# Reading the interface between a nanobody and a DUF4279 protein

Our target was a DUF4279 domain-containing protein, with this sequence: MYPYDYRISLVVQHPVCSSADIAARLGLERGFFRDVGTDLLDGDGHLIRVHGFTRVSFELAAGKDGWLMDAWPQVVEILQARLGVIQALNQEGAEIGLRIAVFGKQAWAGFVLDDALVKLMADLRLGFHVETYFPDPPADPGTDDDA

And here is the nanobody we started from: QVQLQESGGGLVQAGGSLRLSCAASERTSDIFAMGWFRQGPGKEREFAAAIRFSSGGTYYADSVKGRFTISRDNDKNTVYLQMNSLKPDDTAVYYCAAELFVLGGNPDNDDEYDYWGQGTQVTVSS

A model of the two together, with the target as the first chain:
């Protein structure tokens, strides 16, 4: 199995809590965030939209030239320490999940899920999202010219 | 955190072409999709085109299919909208948007986009 780069994040979407409050409750540092009720304006000051919910990410693990399965114990430990907070967020109407990004360098990338992780995801009602990013195939110099 | 900068808008005659660009201010490997929305005079904002960074899959509104092409720079968080065969009805402010997370929504839904640019004016004269 070829090594790859990866990133594993806990993502919380919340109808009313700010990302700062969510971060304090989880005891984790925010990555990306946007807060419910914040305005997005165009250059003339006109409202494009008001964010209807908070989105915030928390990086749980990342690696270069590695494998996701080496990170599972760390992810499990982080989630297990936070069972009550995650359950409370769910009760408040949050949508919570793991986002896994895999940056493949070869034709193949793979991983095996840990039984403990699968159980935690089910118990905590976590969404599970995997995005894979592989290099585009080399362009054939003759395919763009129909001549 | 992420700032989007549009460029390439302007005035063009019907049948002409323009190329819009949108660059993210920070390097991030997390961008799932980037897209373009537009708002014409007296109209609601509507979807124009989007591209997913993972697959390279492209999506177009019916009103622009065959005339607009969205593409990305393979090494940068930059997207381009090539607009050909422009019509007066294409006159609008064009907004770039970026989605950092997959939450199961459609790429044509503006609620799925986490960052937005300030817009660039495209005016197509008859």
């Amino acid at each position: 199995m070829y090594p790859y780069d990866y990133r594993i994040s806990l993502v919380v979407q919340h109808p009313v809590c700010s990302s700062a409050d969510i971060a304090a409750r989880l005891g984790l540092e925010r990555g990306f965030f946007r807060d419910v009720g914040t305005d997005l304006l165009d250059g003339d000051g006109h409202l494009i939209r008001v964010h209807g919910f908070t989105r915030v990410s928390f990086e749980l693990a990342a690696g270069k030239d590695g494998w996701l399965m080496d990170a599972w114990p760390q992810v499990v430990e982080i989630l297990q320490a936070r069972l009550g907070v995650i359950q409370a967020l769910n009760q408040e109407g949050a949508e919570i999940g793991l986002r896994i990004a895999v940056f493949g360098k070869q034709a193949w990338a793979g991983f095996v899920l840990d039984d403990a992780l699968v159980k935690l995801m089910a118990d905590l009602r976590l969404g599970f999202h995997v995005e894979t990013y592989f290099p585009d195939p080399p362009a054939d110099p003759g395919t763009d010219d129909d001549a | 955190q992420v700032q989007l900068q549009e460029s390439g808008g302007g005035l063009v005659q019907a049948g002409g072409s323009l190329r819009l660009s949108c660059a993210a201010s920070e390097r991030t490997s997390d961008i799932f999709a980037m897209g373009w929305f537009r708002q014409g005079p007296g109209k609601e904002r509507e979807f124009a085109a989007a591209i997913r960074f993972s697959s390279g899959g492209t999506y177009y509104a019916d009103s622009v299919k065959g005339r607009f092409t969205i593409s990305r720079d393979n090494d940068k968080n930059t997207v381009y909208l090539q607009m050909n065969s422009l019509k007066p009805d294409d006159t609008a402010v064009y907004y770039c948007a970026a989605e950092l997370f997959v939450l199961g929504g459609n790429p044509d839904n503006d609620d799925e986009y986490d960052y937005w640019g300030q817009g660039t004016q495209v005016t197509v004269s008859s």

Let's begin with the site, a surface made mostly of strands. The binder's CDR3 lay across target Phe32 and Val11, among target Arg34, Arg49 and Arg55. CDR1 and CDR2 reached toward target Arg7, Glu131 and Tyr133, while the framework met target Leu40 and Ile48. Residues are numbered sequentially along each chain, without an antibody scheme.

Keep in mind that every structure and binding effect here was computed, and none was measured. Each mutant was built on the best design so far, which I'll call the incumbent, and compared with it.

## CDR3 and the target's arginines

We began with L100D and D114Y, which the prediction flagged as a possible affinity loss. Both original residues had rested against target Phe32, and binder Asp114 had also formed salt bridges with target Arg34 and Arg55. The mutant could not be placed reliably. Adding charge beside an aromatic ring and removing it beside arginines could each have hurt.

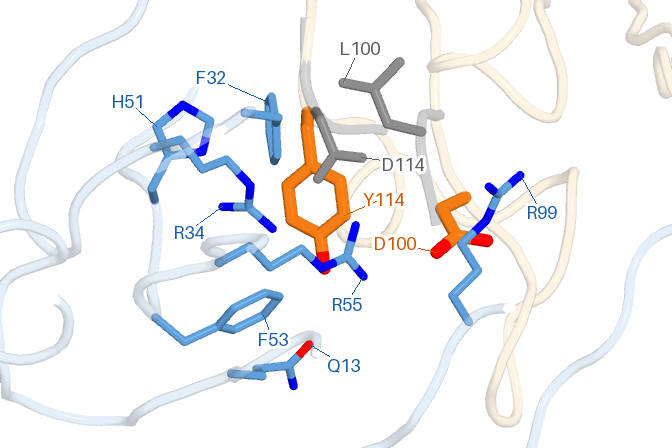
L100D and D114Y overlaid on the earlier pose, with old side chains gray, new ones orange, and target Gln13, Phe32, Arg34, His51, Phe53, Arg55 and Arg99 blue. These views use one predicted model apiece and draw its polar contacts as dashes; the discussion ignores those that don't recur across predictions.

With L100Y and D111F, predicted binding came out weaker than for the incumbent. Binder Leu100 had touched target Phe32, and binder Asp111 had paired with target Arg49. Phenylalanine cannot make that salt bridge, but with two mutations and no dependable structure, we couldn't assign the blame.

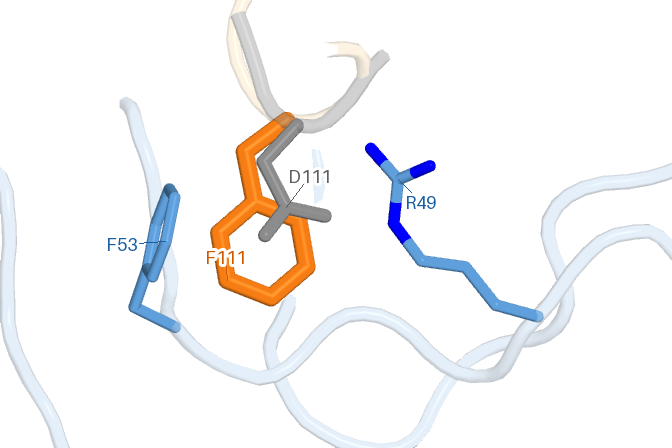
D111F beside target Arg49 and Phe53.

## CDR1 and CDR2 near target Tyr133

If I31H were made, the model suggested, binding would probably be compromised. Binder Ile31 had only grazed target Tyr133, and the histidine mutant gave no trustworthy pose. So light a contact didn't explain the loss.

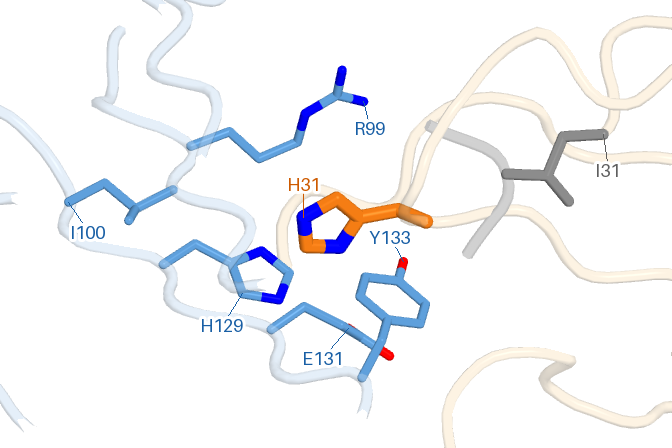
I31H with target Arg99, Ile100, His129, Glu131 and Tyr133.

Next we logged F53A, and predicted affinity worsened. Binder Phe53 had made no lasting contact with the target, and the mutant's placement was uncertain. Perhaps the ring supported the shape of CDR2, but the contacts were silent on that. The starting design remained the incumbent.

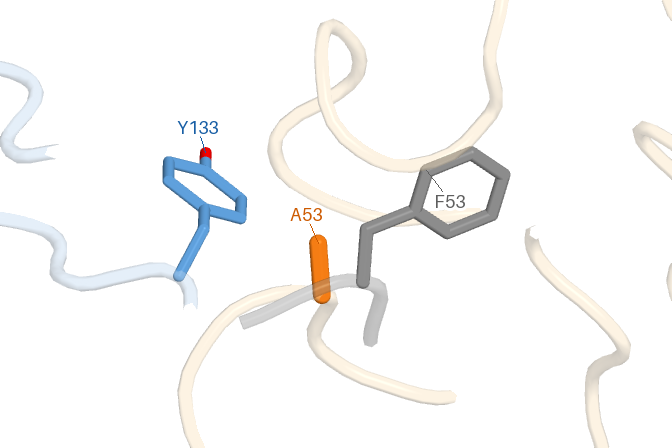
F53A near target Tyr133.

## CDR3 around target Arg55

With E112Y in place, binding was predicted as likely to be better. Binder Glu112 had made both a salt bridge and a backbone hydrogen bond to target Arg55. Tyrosine kept the backbone bond and settled against target Phe53, while binder Ser29 lost its hydrogen bond to target Arg7. Aromatic packing was apparently worth more here than the charge pair, and this mutant became the incumbent.

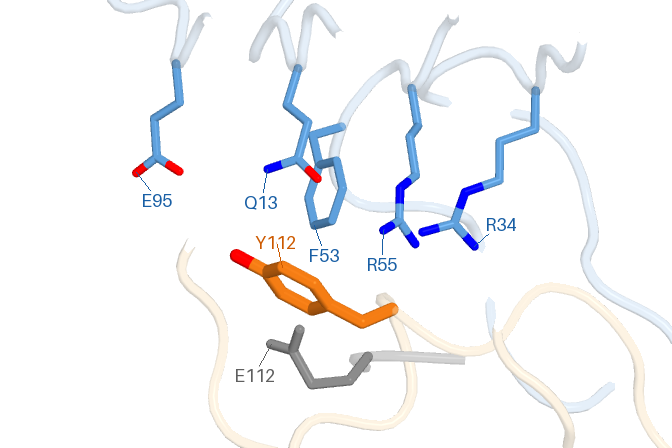
E112Y among target Gln13, Arg34, Phe53, Arg55 and Glu95.

Two positions along, D114I drew a flag for a possible loss of predicted affinity. In the incumbent, binder Asp114 lay against target Phe32 and formed a salt bridge with target Arg55. No reliable pose emerged for isoleucine. Like the earlier tyrosine, it removed the negative charge, so I'd infer that this position favored an acid.

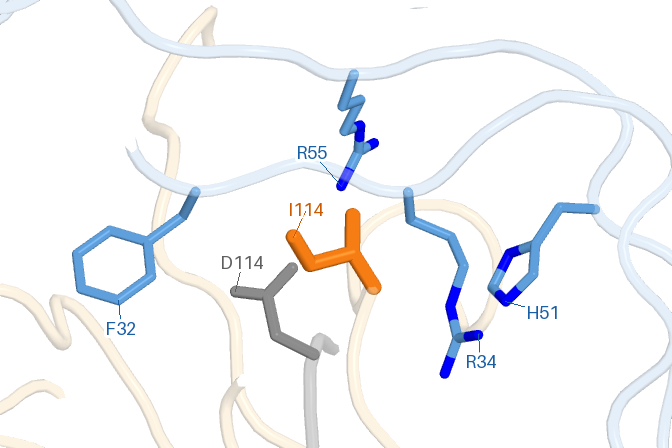
D114I with target Phe32, Arg34, His51 and Arg55.

With V102A, computed binding came out far stronger than for the incumbent. Binder Val102 had leaned on target His129, whereas alanine merely brushed target Arg55 and Arg99. But notice what happened elsewhere. Binder Ser29 regained its bond to target Arg7, binder Ser54 packed against target Glu131, and binder Asn74 hydrogen-bonded to target Asp136, although binder Phe101 lost a backbone bond to target Arg55. A smaller side chain may have let the whole nanobody seat itself better. We carried V102A forward.

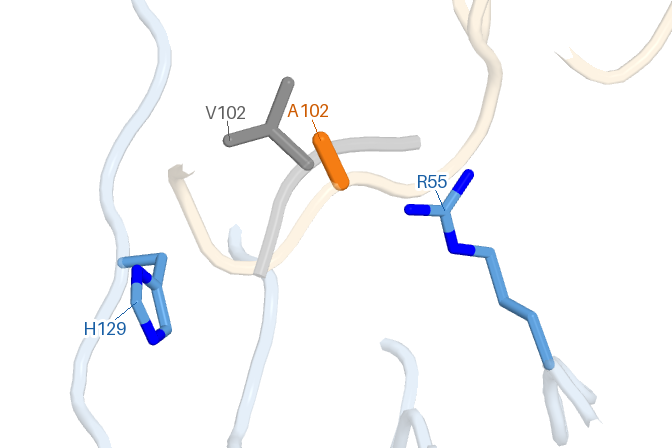
V102A beside target Arg55 and His129.

## CDR1 and CDR2 near target Glu131

If F32Y and G57S were made together, modelled binding would probably be improved. The binder's ring at position 32 lay against target Glu131 before and after, and binder position 57 held no steady contact either way. Binder Asn74 stopped packing on target Asp136. A hydroxyl might suit the surroundings of a glutamate, but the contacts didn't account for the gain, and neither mutation could claim it alone. Both joined the incumbent.

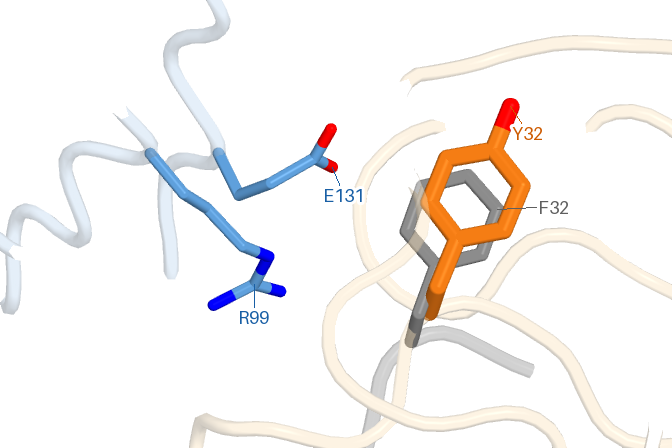
F32Y with target Arg99 and Glu131.

## CDR3 from target Val11 to Arg49

We then logged L103K, and predicted affinity worsened sharply. By now binder Leu103 was nestled among target Val11, Gln13, Glu95, Ile96, Gly97 and His129. The lysine mutant found no convincing placement. You might expect target Glu95 to welcome a positive charge, but lysine in so snug a spot would probably have to shed water, and it lacks leucine's branched shape.

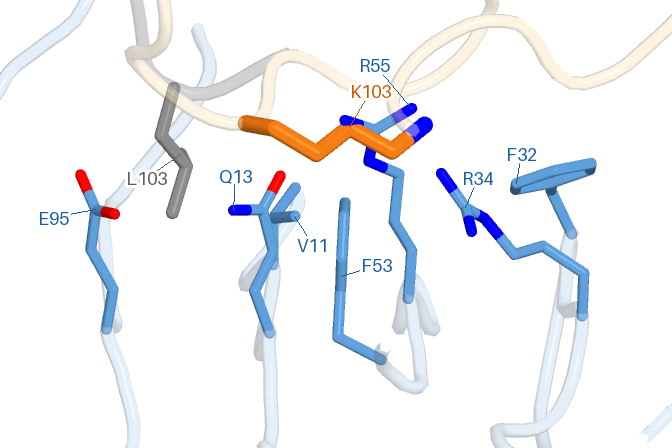
L103K overlaid on the earlier pose, with target Val11, Gln13, Phe32, Arg34, Phe53, Arg55 and Glu95.

Given L103W and D111Y, binding was expected to be far poorer, and the new contacts could not be established. Tryptophan may have been too bulky for the space binder Leu103 filled. Meanwhile, binder Asp111 had been busy: salt bridges to target Arg34 and Arg49, a backbone hydrogen bond to that same Arg34, a hydrogen bond to the backbone of target Gly52, and packing against target Arg49 and Phe53. Either mutation could have done the damage.

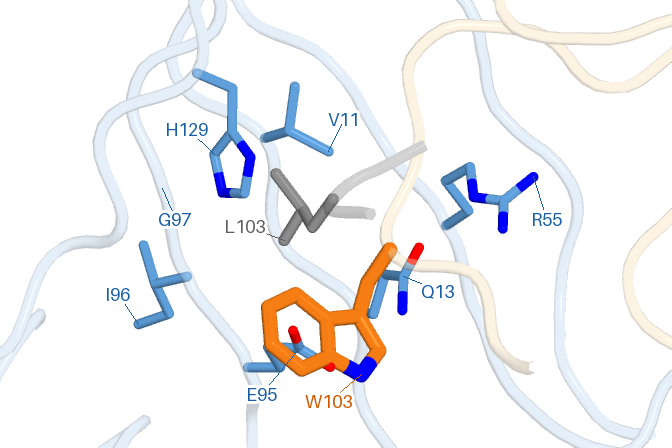
L103W overlaid on the earlier pose, with target Val11, Gln13, Arg55, Glu95, Ile96, Gly97 and His129.

D111T, on its own, was flagged by the model as a possible affinity loss. Where aspartate had held target Arg34 and Arg49, threonine scarcely reached them. Binder Arg45, in the framework, also lost its packing and hydrogen bond with target Ile48. This isolated position 111, and suggested that a neutral side chain couldn't replace the carboxylate between those arginines.

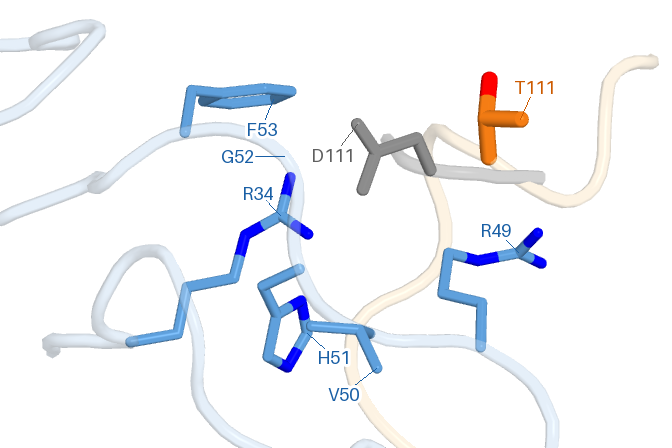
D111T with target Arg34, Arg49, Val50, His51, Gly52 and Phe53.

With L100F and D110W, modelled binding came out far weaker than for the incumbent. Binder Phe100 kept the backbone bond to target Arg55 but lost leucine's contact with target Phe32. Binder Trp110 traded a salt bridge to target Arg49 for packing on that arginine and target Ile48. The disturbance spread: binder Asp111 lost its salt bridge to target Arg34 and its bond to target Gly52, and binder Arg45 lost its bond to target Ile48. Added bulk at either position may have pushed this network apart.

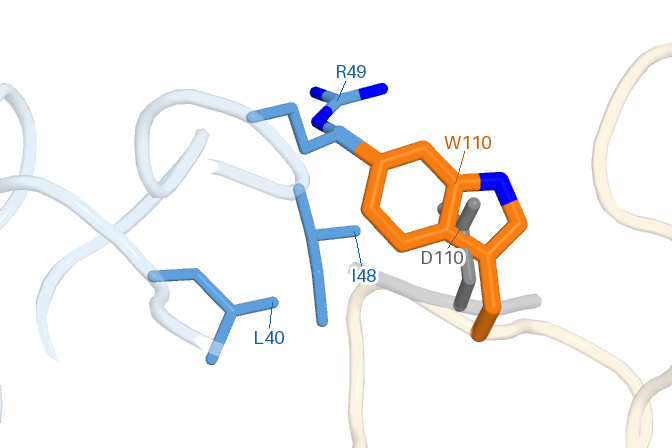
D110W beside target Leu40, Ile48 and Arg49.

## Charged and polar contacts across the loops

If R52Y and Y115E were made, predicted binding would probably be severely compromised. Binder Arg52 had formed a salt bridge with target Glu131, and binder Tyr115 had rested on target Phe32. The mutant's pose was too uncertain to read. One mutation removed a charge partner and the other swapped a packing ring for an acid, and we couldn't separate their costs.

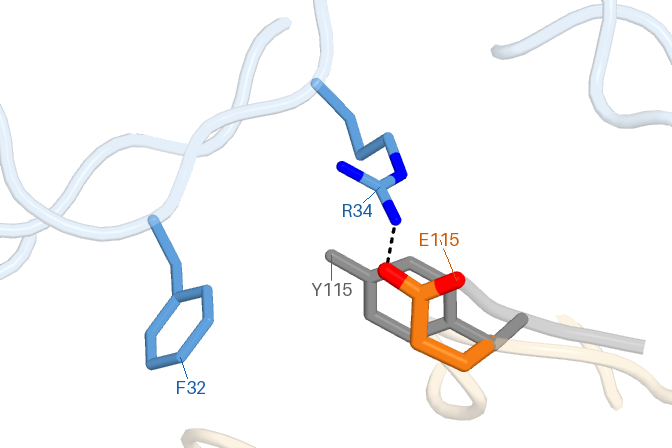
Y115E beside target Phe32 and Arg34.

Back in CDR3 alone, we logged D111S, and computed affinity worsened. Serine still touched target Arg49, but kept none of aspartate's salt bridges or hydrogen bonds. Since serine is small, crowding was an unlikely cause. Taken with threonine, it pointed to the missing carboxylate.

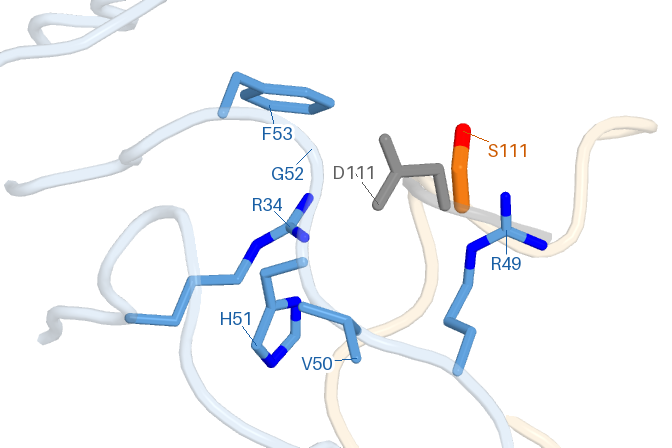
D111S with target Arg34, Arg49, Val50, His51, Gly52 and Phe53.

With S29N in place, binding was expected to be comparable. Asparagine preserved serine's packing against target Phe103 and gave up the hydrogen bond to target Arg7. You'll recall that E112Y had also lost that bond, so it probably contributed little. The incumbent kept its serine.

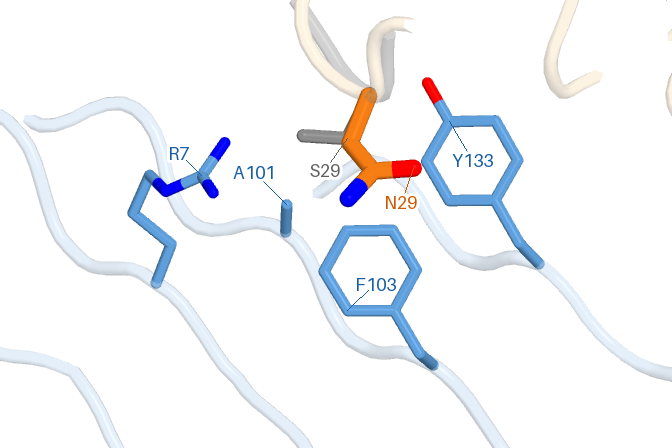
S29N among target Arg7, Ala101, Phe103 and Tyr133.

For R52K with L100V, the prediction flagged possibly no change in affinity. Binder Val100 retained leucine's packing on target Phe32 and its backbone bond to target Arg55. Binder Lys52, though still positive, lost the salt bridge to target Glu131 and found no steady partner. That bridge may have been dispensable, unless valine compensated for it. Neither mutation was kept.

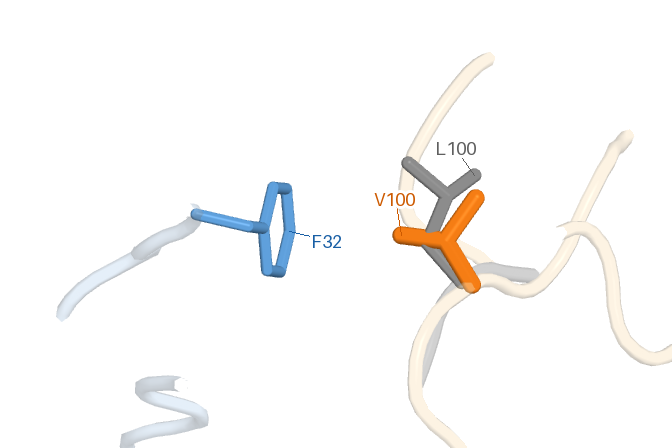
L100V beside target Phe32.

## The interface as a whole

So where did we arrive? The best design carried F32Y, G57S, V102A and E112Y. It was predicted to bind far better than the start, with moderate confidence in its modelled interface.

Here is its sequence: QVQLQESGGGLVQAGGSLRLSCAASERTSDIYAMGWFRQGPGKEREFAAAIRFSSGSTYYADSVKGRFTISRDNDKNTVYLQMNSLKPDDTAVYYCAAELFALGGNPDNDDYYDYWGQGTQVTVSS

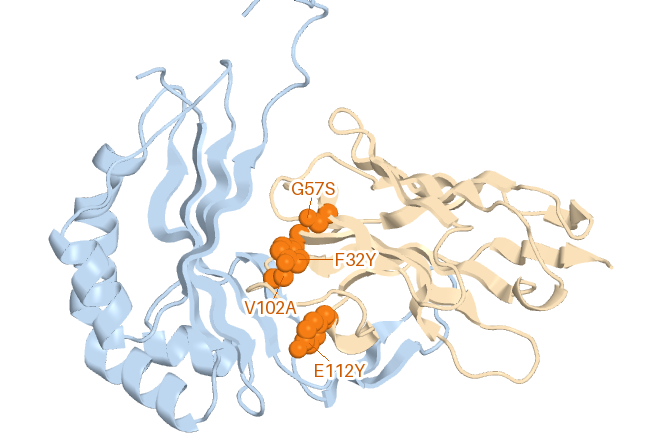
The whole final complex, with the target pale blue, the binder pale orange, and the side chains changed by F32Y, G57S, V102A and E112Y as orange spheres.

What, then, did this target want? The predictions favored a CDR3 that answered target Arg34, Arg49 and Arg55 with well-placed acids. The case was clearest for binder Asp111, followed by Asp114, while binder Asp110 was only ever changed alongside another mutation. Not every salt bridge deserved keeping, though: binder position 112 did better as a tyrosine against target Phe53.

They also favored hydrophobic side chains of the right size, with leucine at binder position 103 and a small alanine at 102. Binder Leu100, Phe101 and Tyr115 gathered around target Phe32, and valine appeared tolerable at 100. Outside CDR3, binder Tyr32 and Ser57 were favored as a pair, and binder Ile31 and Phe53 beat their replacements despite making little direct contact when tested.

As for what to avoid, the predictions argued against neutral residues at binder positions 111 and 114 and against lysine at 103. Less certainly, because those mutations came in pairs, they argued against large rings at 100, 103 and 110 and acids at 100 and 115. The design they favored kept its aspartates against the target's arginines and left its hydrophobic side chains room to settle.